# Binding AFR070Wp with a minibinder

The target is AFR070Wp, a protein from the fungus Eremothecium; the sequence here may represent one domain of it. Its binding site spans several strands and the neighboring loops and helices.

Target sequence: MTDTRDRAPFPYGIKSFDFHTYIPLADPAPALRFRDAVCSEFQDALRSGAANAYEPHMGSIGPHVEAGLGMFEFDVCDADVFTRMLHFFQLNHGPLSVLIHPRTERGELWDHTEGALWLGAQVALDLGALADEAHL

Starting binder, 91 residues: MRSGLRIDPDDLEISIVDVEEDPKGRVWAEVRIKALVTNDADPEFVYDHAQLKYFQVPPDFDDALAEELLDELRAQRDEIADDLLDHVRHA

Computed backbone of the complex, before any changes:
């Protein structure tokens, strides 16, 4: 039964939080150094699966369509790790824009709008892609 | 459309990109799982998406054990593809 105590669950049916950091493509190195710092600080969480890392996109992906920006992502599956990662980002994101959103049963549009938190400047999202509507 | 997004499990590229020892002497393989994401509704829509996963491995981890790990992961390609597809549909 020890495995069920290895993770702190989120309340209210939240499954995880995604942290999307936008990469200025004209000068990506500071954003990529920040990504390396997150990986280093959260090595134990990444190794245990309490957080997940994805490779950077050097252009648009999904709803993340702002011109001139790429994006990298971490997904956090443990509530204590979320608290630590939120504070690390607050202290260290500098001039970078960060979207922090939950994954909930309310759906993608709510998660990226009503449920979203921003550090730094908010950037444009393709809300049509989030609504999963056939006519868009 | 997000409902049209597809990942073919047979197109997954799975490789070990690093092996590191932690301060407690445990050895970790960093595995890159790259998926080709397509959309049935738009034949020009395609991009690569890669997840990084970590596996504790024996301290004497060698090329033979690396191939065993990769073979085990490839046997799970259907489940891995489903998890990645769910992620990209909701990210």
């Amino acid at each position: 039964m020890t495995d069920t105590r290895d993770r702190a669950p989120f309340p209210y049916g939240i499954k995880s939080f995604d942290f999307h950091t936008y990469i200025p493509l004209a000068d990506p190195a500071p954003a990529l150094r920040f990504r390396d710092a997150v990986c280093s600080e959260f090595q134990d969480a990444l190794r245990s699966g309490a957080a997940n890392a994805y490779e950077p996109h050097m252009g648009s992906i999904g709803p993340h369509v702002e011109a001139g920006l790429g994006m990298f992502e971490f997904d956090v599956c443990d509530a204590d790790v979320f608290t630590r990662m939120l504070h690390f980002f607050q202290l260290n994101h500098g001039p970078l824009s960060v979207l922090i959103h939950p994954r909930t049963e309310r759906g993608e549009l709510w998660d990226h709008t009503e449920g979203a938190l921003w550090l730094g400047a908010q950037v444009a999202l393709d809300l049509g892609a989030l609504a999963d509507e056939a006519h868009l | 459309m997000r409902s049209g997004l597809r990942i073919d499990p047979d197109d997954l590229e799975i490789s070990i990109v690093d092996v590191e020892e932690d301060p407690k002497g445990r050895v970790w393989a960093e595995v890159r799982i790259k998926a080709l994401v397509t959309n049935d509704a738009d034949p020009e829509f395609v991009y690569d998406h890669a997840q990084l996963k970590y596996f504790q491995v024996p301290p004497d981890f060698d090329d033979a054990l690396a191939e065993e790990l990769l073979d085990e992961l490839r046997a799970q390609r259907d489940e891995i593809a489903d998890d990645l597809l769910d992620h990209v549909r909701h990210a």

The binder's third strand pairs with the backbone of target Ala53 and Glu55, while its helix lies near target Arg103. All structures and binding outcomes here come from computation, and none has been measured. Each trial makes one substitution in the reference, the best design so far, and only a predicted improvement is carried forward.

## The binder's sheet and nearby loops

Trial 1 changes arginine 32 to histidine. On the binder's second strand, Arg32 rests against target Glu55 and forms a salt bridge with it. The short version: likely worse binding. Histidine keeps the contact but, being mostly neutral, loses the bridge, which probably explains the drop.

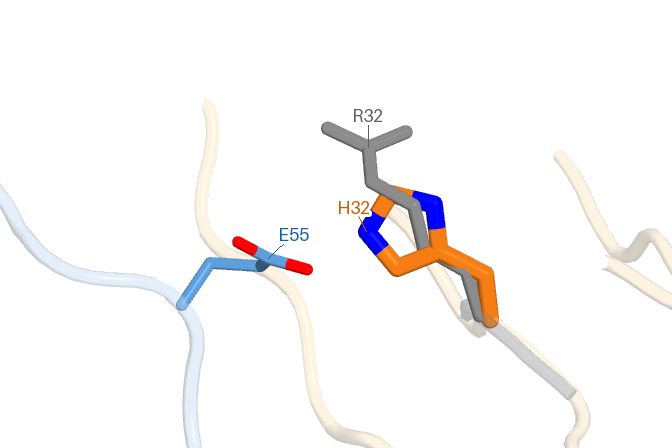
Arginine 32 to histidine beside target Glu55, with the old side chain gray, the new one orange and the target blue. Here and below, any dashes link polar atoms that lie close in one sampled model; the description keeps to bonds found in a majority of the models.

Trial 2 changes tryptophan 28 to glutamine, replacing a second-strand ring that lies against target Arg47. The variant shows reduced predicted binding. Glutamine hydrogen-bonds to Arg47 and touches target Gln43, while binder Ala91 loses its backbone hydrogen bond to target His112. A broad aromatic face seems to suit the arginine better than an amide does.

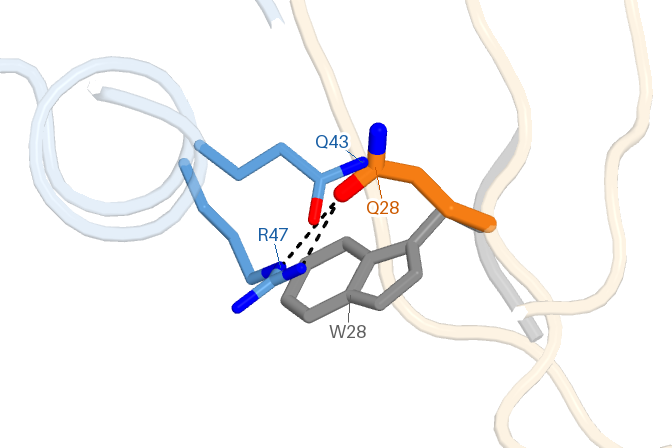
Tryptophan 28 to glutamine near target Gln43 and Arg47, with the old binder overlaid on the new pose.

Trial 3 changes methionine 1 to arginine at the binder's tip, which only grazes target Asp132 and Glu133. In summary, the prediction is a neutral change. Arginine merely brushes Glu133, so its charge apparently finds no firm partner.

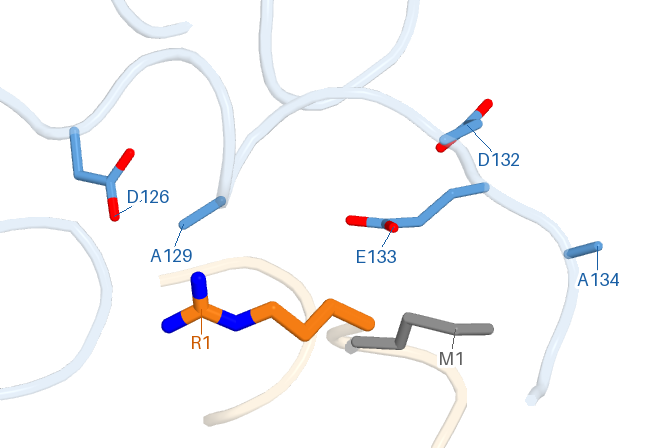
Methionine 1 to arginine near target Ala129, Asp132 and Glu133.

Trial 4 changes valine 46 to glutamate, at a binder loop position with no lasting target contact. The short version: likely no change in binding. Glutamate also stays clear of the target, presumably leaving the interface undisturbed.

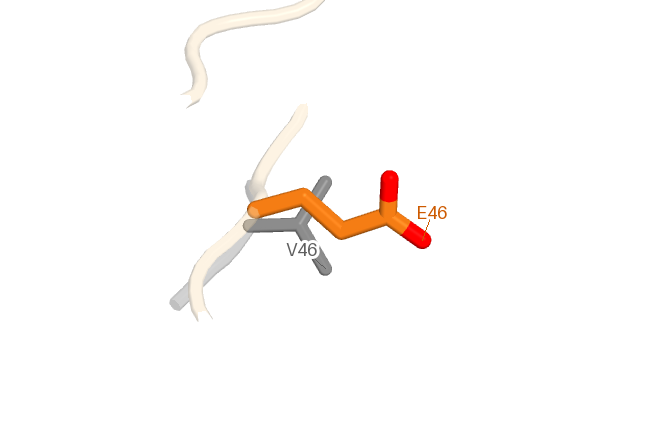
Valine 46 to glutamate, with no target residue close enough to draw.

Trial 5 changes arginine 32 to tyrosine, again replacing the salt-bridge partner of target Glu55. This variant shows greatly reduced predicted binding. The ring lies against Glu55 but cannot pair with its charge. That loss likely matters, though the contacts do not explain why tyrosine fares worse than histidine.

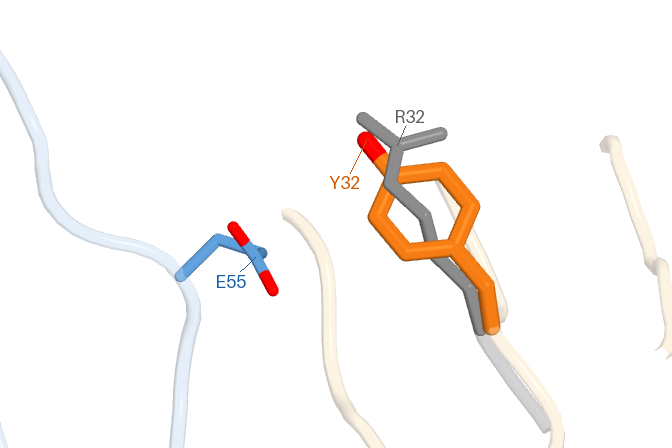
Arginine 32 to tyrosine beside target Glu55.

Trial 6 changes aspartate 48 to glutamate on the third strand, at the fringe of target His57. The computed result is neutral. The longer acid remains just as peripheral, and a new contact between binder Arg2 and target Asp132 brings no evident benefit.

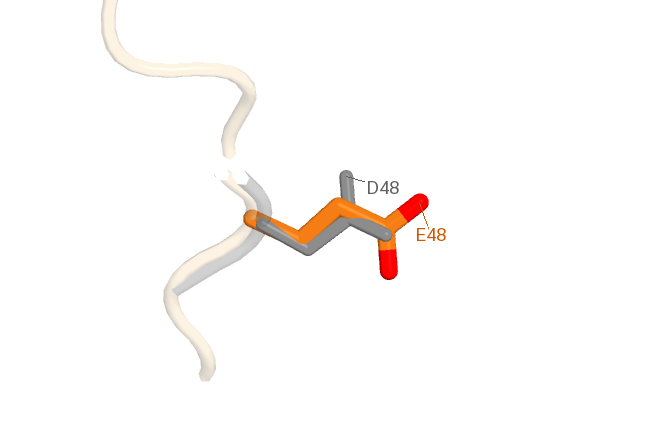
Aspartate 48 to glutamate, with no target residue near enough to show.

Trial 7 changes arginine 32 to asparagine, shortening the side chain that reaches target Glu55. In short, binding is likely worse. Asparagine hydrogen-bonds to Glu55, and binder His87 gains contact with target Asp75. Neither seems to make up for the salt bridge, which histidine and tyrosine also lose.

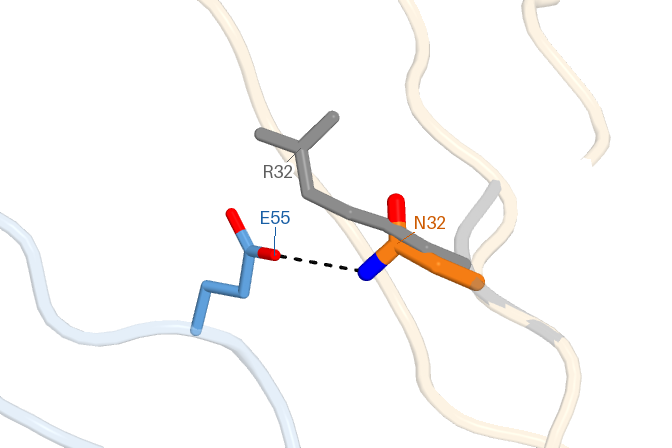
Arginine 32 to asparagine beside target Glu55.

## The helix and third strand around target Tyr54

Trial 8 changes histidine 87 to asparagine. From the binder's helix, His87 leans on target Tyr54 and hydrogen-bonds to target Glu73 and Arg103. The variant shows improved predicted binding and replaces the starting design as the reference. Asn87 keeps the Tyr54 and Glu73 interactions and trades the Arg103 hydrogen bond for one to Tyr54. The compact amide may fit these polar neighbors better, even though binder Arg2 loses its salt bridge to target Glu108.

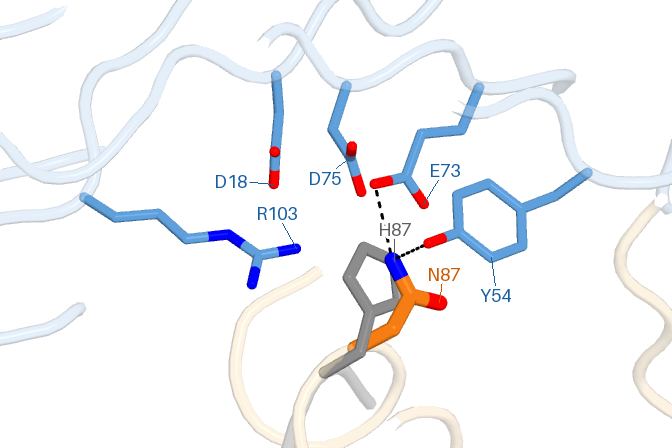
Histidine 87 to asparagine among target Tyr54, Glu73, Asp75 and Arg103.

Trial 9 changes leucine 52 to phenylalanine, where the third strand makes a backbone hydrogen bond with target Ala53. The prediction is an improvement, and Phe52 joins Asn87 in the reference. The backbone bond persists, and the ring now covers target Ala53, Tyr54 and Glu55. This added packing plausibly outweighs what is lost: binder Arg32's packing against Glu55 and binder Gln51's hydrogen bond to target Asn52.

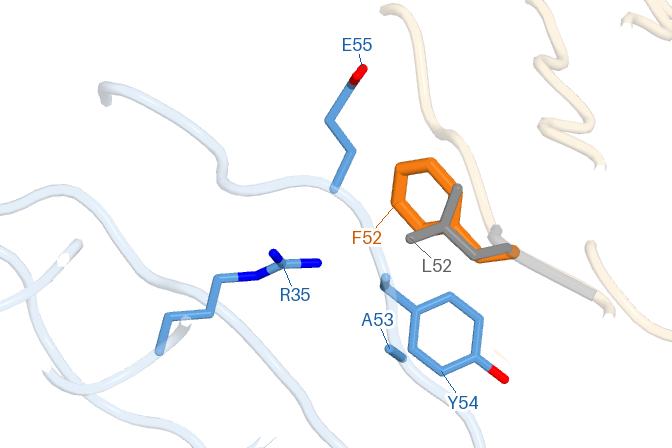
Leucine 52 to phenylalanine near target Arg35, Ala53, Tyr54 and Glu55.

Trial 10 changes arginine 89 to glutamine, at a helix position that just brushes target Glu108. The short version: binding is likely unchanged. Glutamine is equally marginal, suggesting that a nearby opposite charge adds little unless the side chains engage.

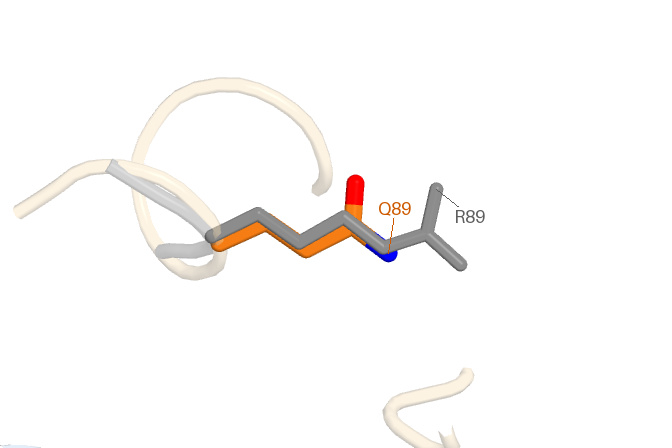
Arginine 89 to glutamine, with no target residue within drawing range.

Trial 11 changes aspartate 86 to glutamine, replacing the helix's salt-bridge partner for target Arg103. The variant shows essentially unchanged predicted binding. Gln86 makes no stable contact, but binder His90 now hydrogen-bonds to target Glu108, and binder Ala91 gains a backbone hydrogen bond to target His20 and contact with target Pro63. These gains may offset the missing bridge.

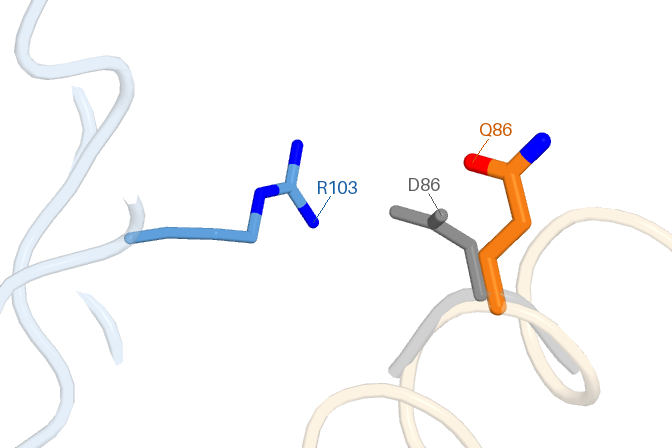
Aspartate 86 to glutamine beside target Arg103.

## Around the target's Ile61 loop

Trial 12 changes tyrosine 47 to leucine. In the reference, this third-strand ring sits against target His57 and Ile61. In summary, the modelled change is neutral. Leucine reaches the same residues, so an aromatic ring appears unnecessary.

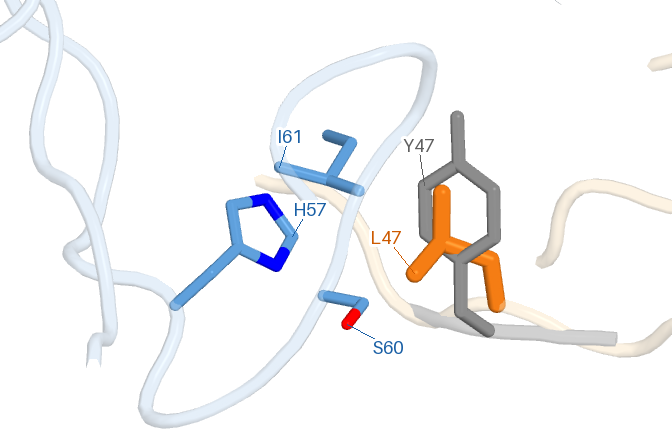
Tyrosine 47 to leucine near target His57, Ser60 and Ile61.

Trial 13 changes alanine 91 to methionine at the binder's C-terminus, whose backbone hydrogen-bonds to target His112. The short version: likely better binding, so Met91 enters the reference. It keeps that bond, adds a backbone hydrogen bond to target His64, and nestles against His64 and target Ile61. The long, flexible side chain probably fills space that alanine cannot reach. Binder Arg2 also gains contact with target Glu108 and hydrogen bonds to the backbone of target Ala129 and Leu130.

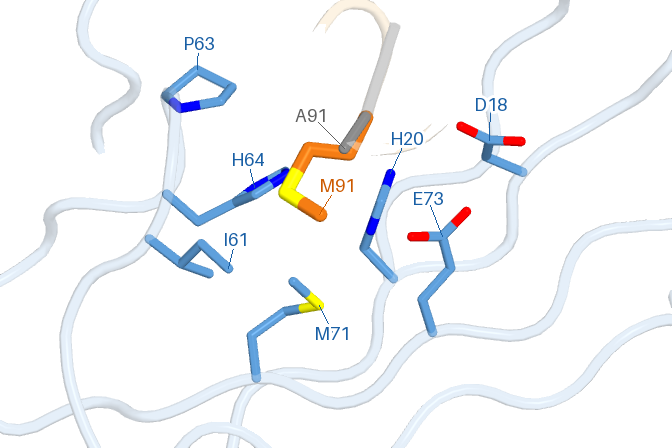
Alanine 91 to methionine among target His20, Ile61, Pro63, His64 and Met71.

Trial 14 changes tyrosine 47 to phenylalanine, removing the hydroxyl from a ring that now rests on target Ile61. Predicted binding is about the same. Phenylalanine contacts target His57 and Ile61, suggesting, as leucine does, that nonpolar bulk is enough.

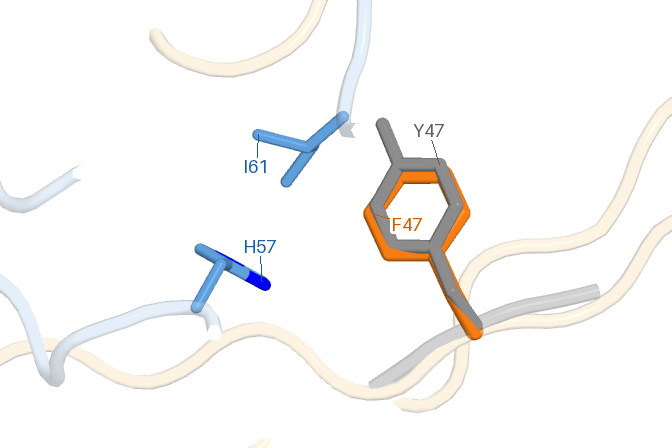
Tyrosine 47 to phenylalanine beside target His57 and Ile61.

## The flanking target helices and the paired strand

Trial 15 changes glutamate 20 to phenylalanine. On the binder's first strand, Glu20 forms a salt bridge with target Arg47. The prediction is a large setback. The ring hardly reaches Arg47, and binder Arg26 now sits close to that positive charge. Lost attraction and added repulsion probably both contribute.

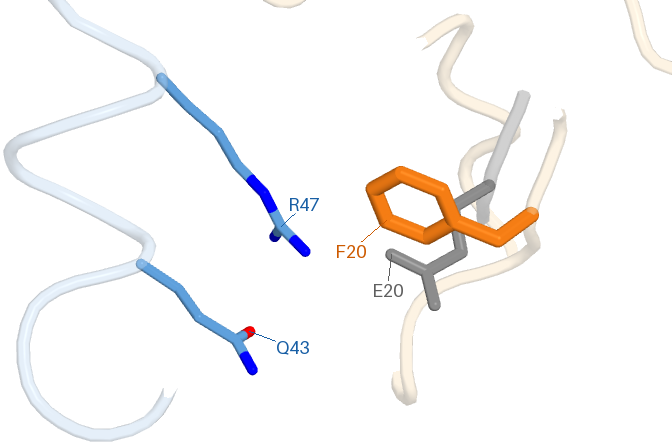
Glutamate 20 to phenylalanine near target Gln43 and Arg47.

Trial 16 changes arginine 2 to leucine. This loop arginine touches target Glu108 and Leu130, hydrogen-bonds to the target backbone at Ala129 and Leu130, and forms a salt bridge with target Asp132. In short, binding is likely unchanged. Leucine only skims this patch, while binder Glu20 and His90 gain hydrogen bonds to target Gln43 and Glu108, respectively. Those may compensate, or contacts from a chain end may simply be worth little.

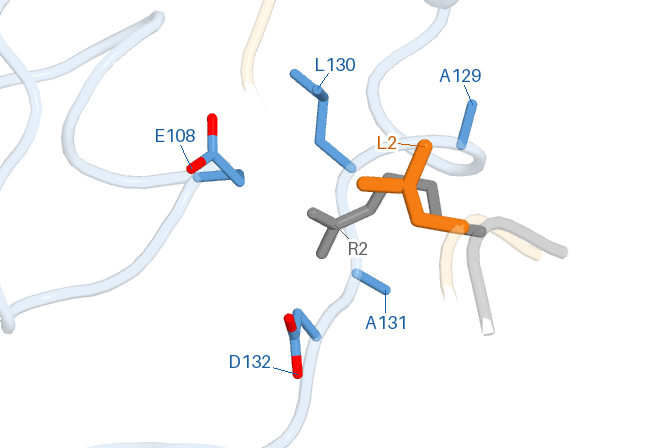
Arginine 2 to leucine near target Glu108, Ala129, Leu130 and Asp132.

Trial 17 changes the binder's own tyrosine 54 to phenylalanine, where the third strand meets target Leu46 and Arg47. The variant shows unchanged predicted binding. The ring keeps those contacts, so the hydroxyl seems dispensable. Elsewhere, binder Leu84 loses contact with target Tyr54 at no apparent cost.

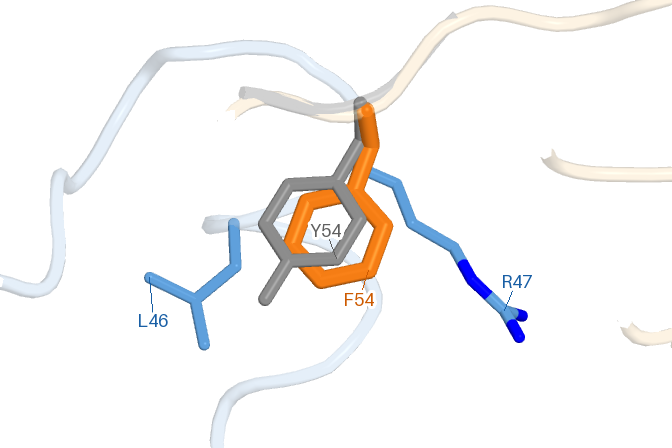
Binder tyrosine 54 to phenylalanine beside target Leu46 and Arg47.

Trial 18 changes alanine 50 to leucine. Binder Ala50 lies against target Glu55, and their backbones share a hydrogen bond. The computed result is a large setback. Leucine retains these interactions, while binder Leu84 loses contact with target Tyr54 and binder Met91 gains a backbone hydrogen bond to target His20. The contacts do not explain so large a drop; crowding between the paired strands is one possibility.

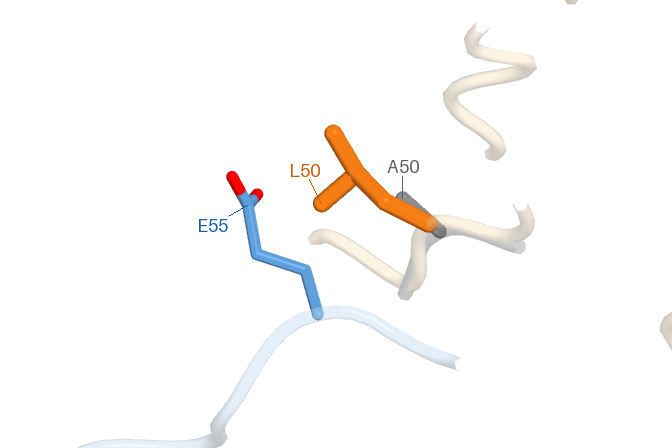
Alanine 50 to leucine beside target Glu55.

Trial 19 changes glutamate 20 to tryptophan, again replacing the acid paired with target Arg47. The short version: likely worse binding. Like phenylalanine, tryptophan only grazes Arg47, and binder Arg26 comes close to that like charge. Here binder Asp22 forms its own salt bridge with Arg47, which may explain the milder loss.

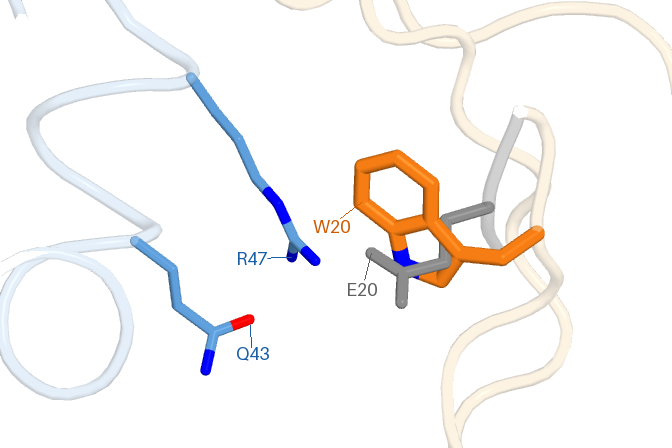
Glutamate 20 to tryptophan near target Gln43 and Arg47.

## The whole interface

The best design combines histidine 87 to asparagine, leucine 52 to phenylalanine and alanine 91 to methionine. It is predicted to bind far better than the start, and its interface is modelled with confidence.

Final sequence: MRSGLRIDPDDLEISIVDVEEDPKGRVWAEVRIKALVTNDADPEFVYDHAQFKYFQVPPDFDDALAEELLDELRAQRDEIADDLLDNVRHM

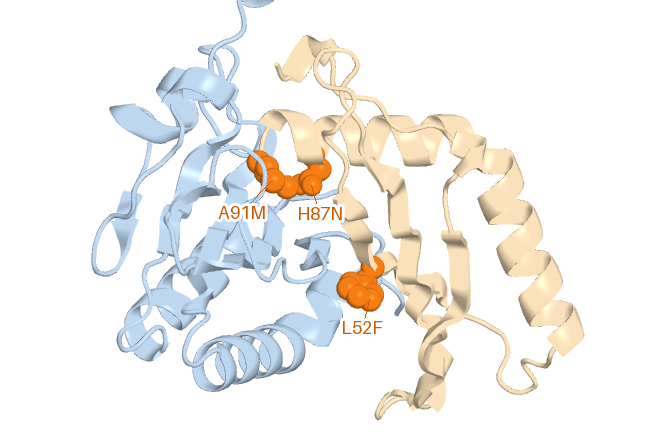
The final complex, with the target pale blue, the binder pale orange and the side chains that differ from the start as orange spheres.

The predictions favor a binder strand paired with the backbone of target Ala53 and Glu55, carrying a small alanine at position 50 and an aromatic ring at 52. Around it, they favor a positive Arg32 opposite target Glu55, and an acidic Glu20 and broad Trp28 at target Arg47. Beyond the sheet, they prefer a compact amide at binder position 87, bonding to target Tyr54 and Glu73, and a long nonpolar side chain at 91, reaching target Ile61 and His64.

Binder positions 47 and 54 accept the nonpolar replacements tried, and the substitutions at 1, 2, 46, 48, 86 and 89 make little predicted difference, even where a salt bridge disappears. The predictions argue against removing the charge at binder position 20 or 32, trading Trp28 for a smaller polar residue, or adding bulk at position 50.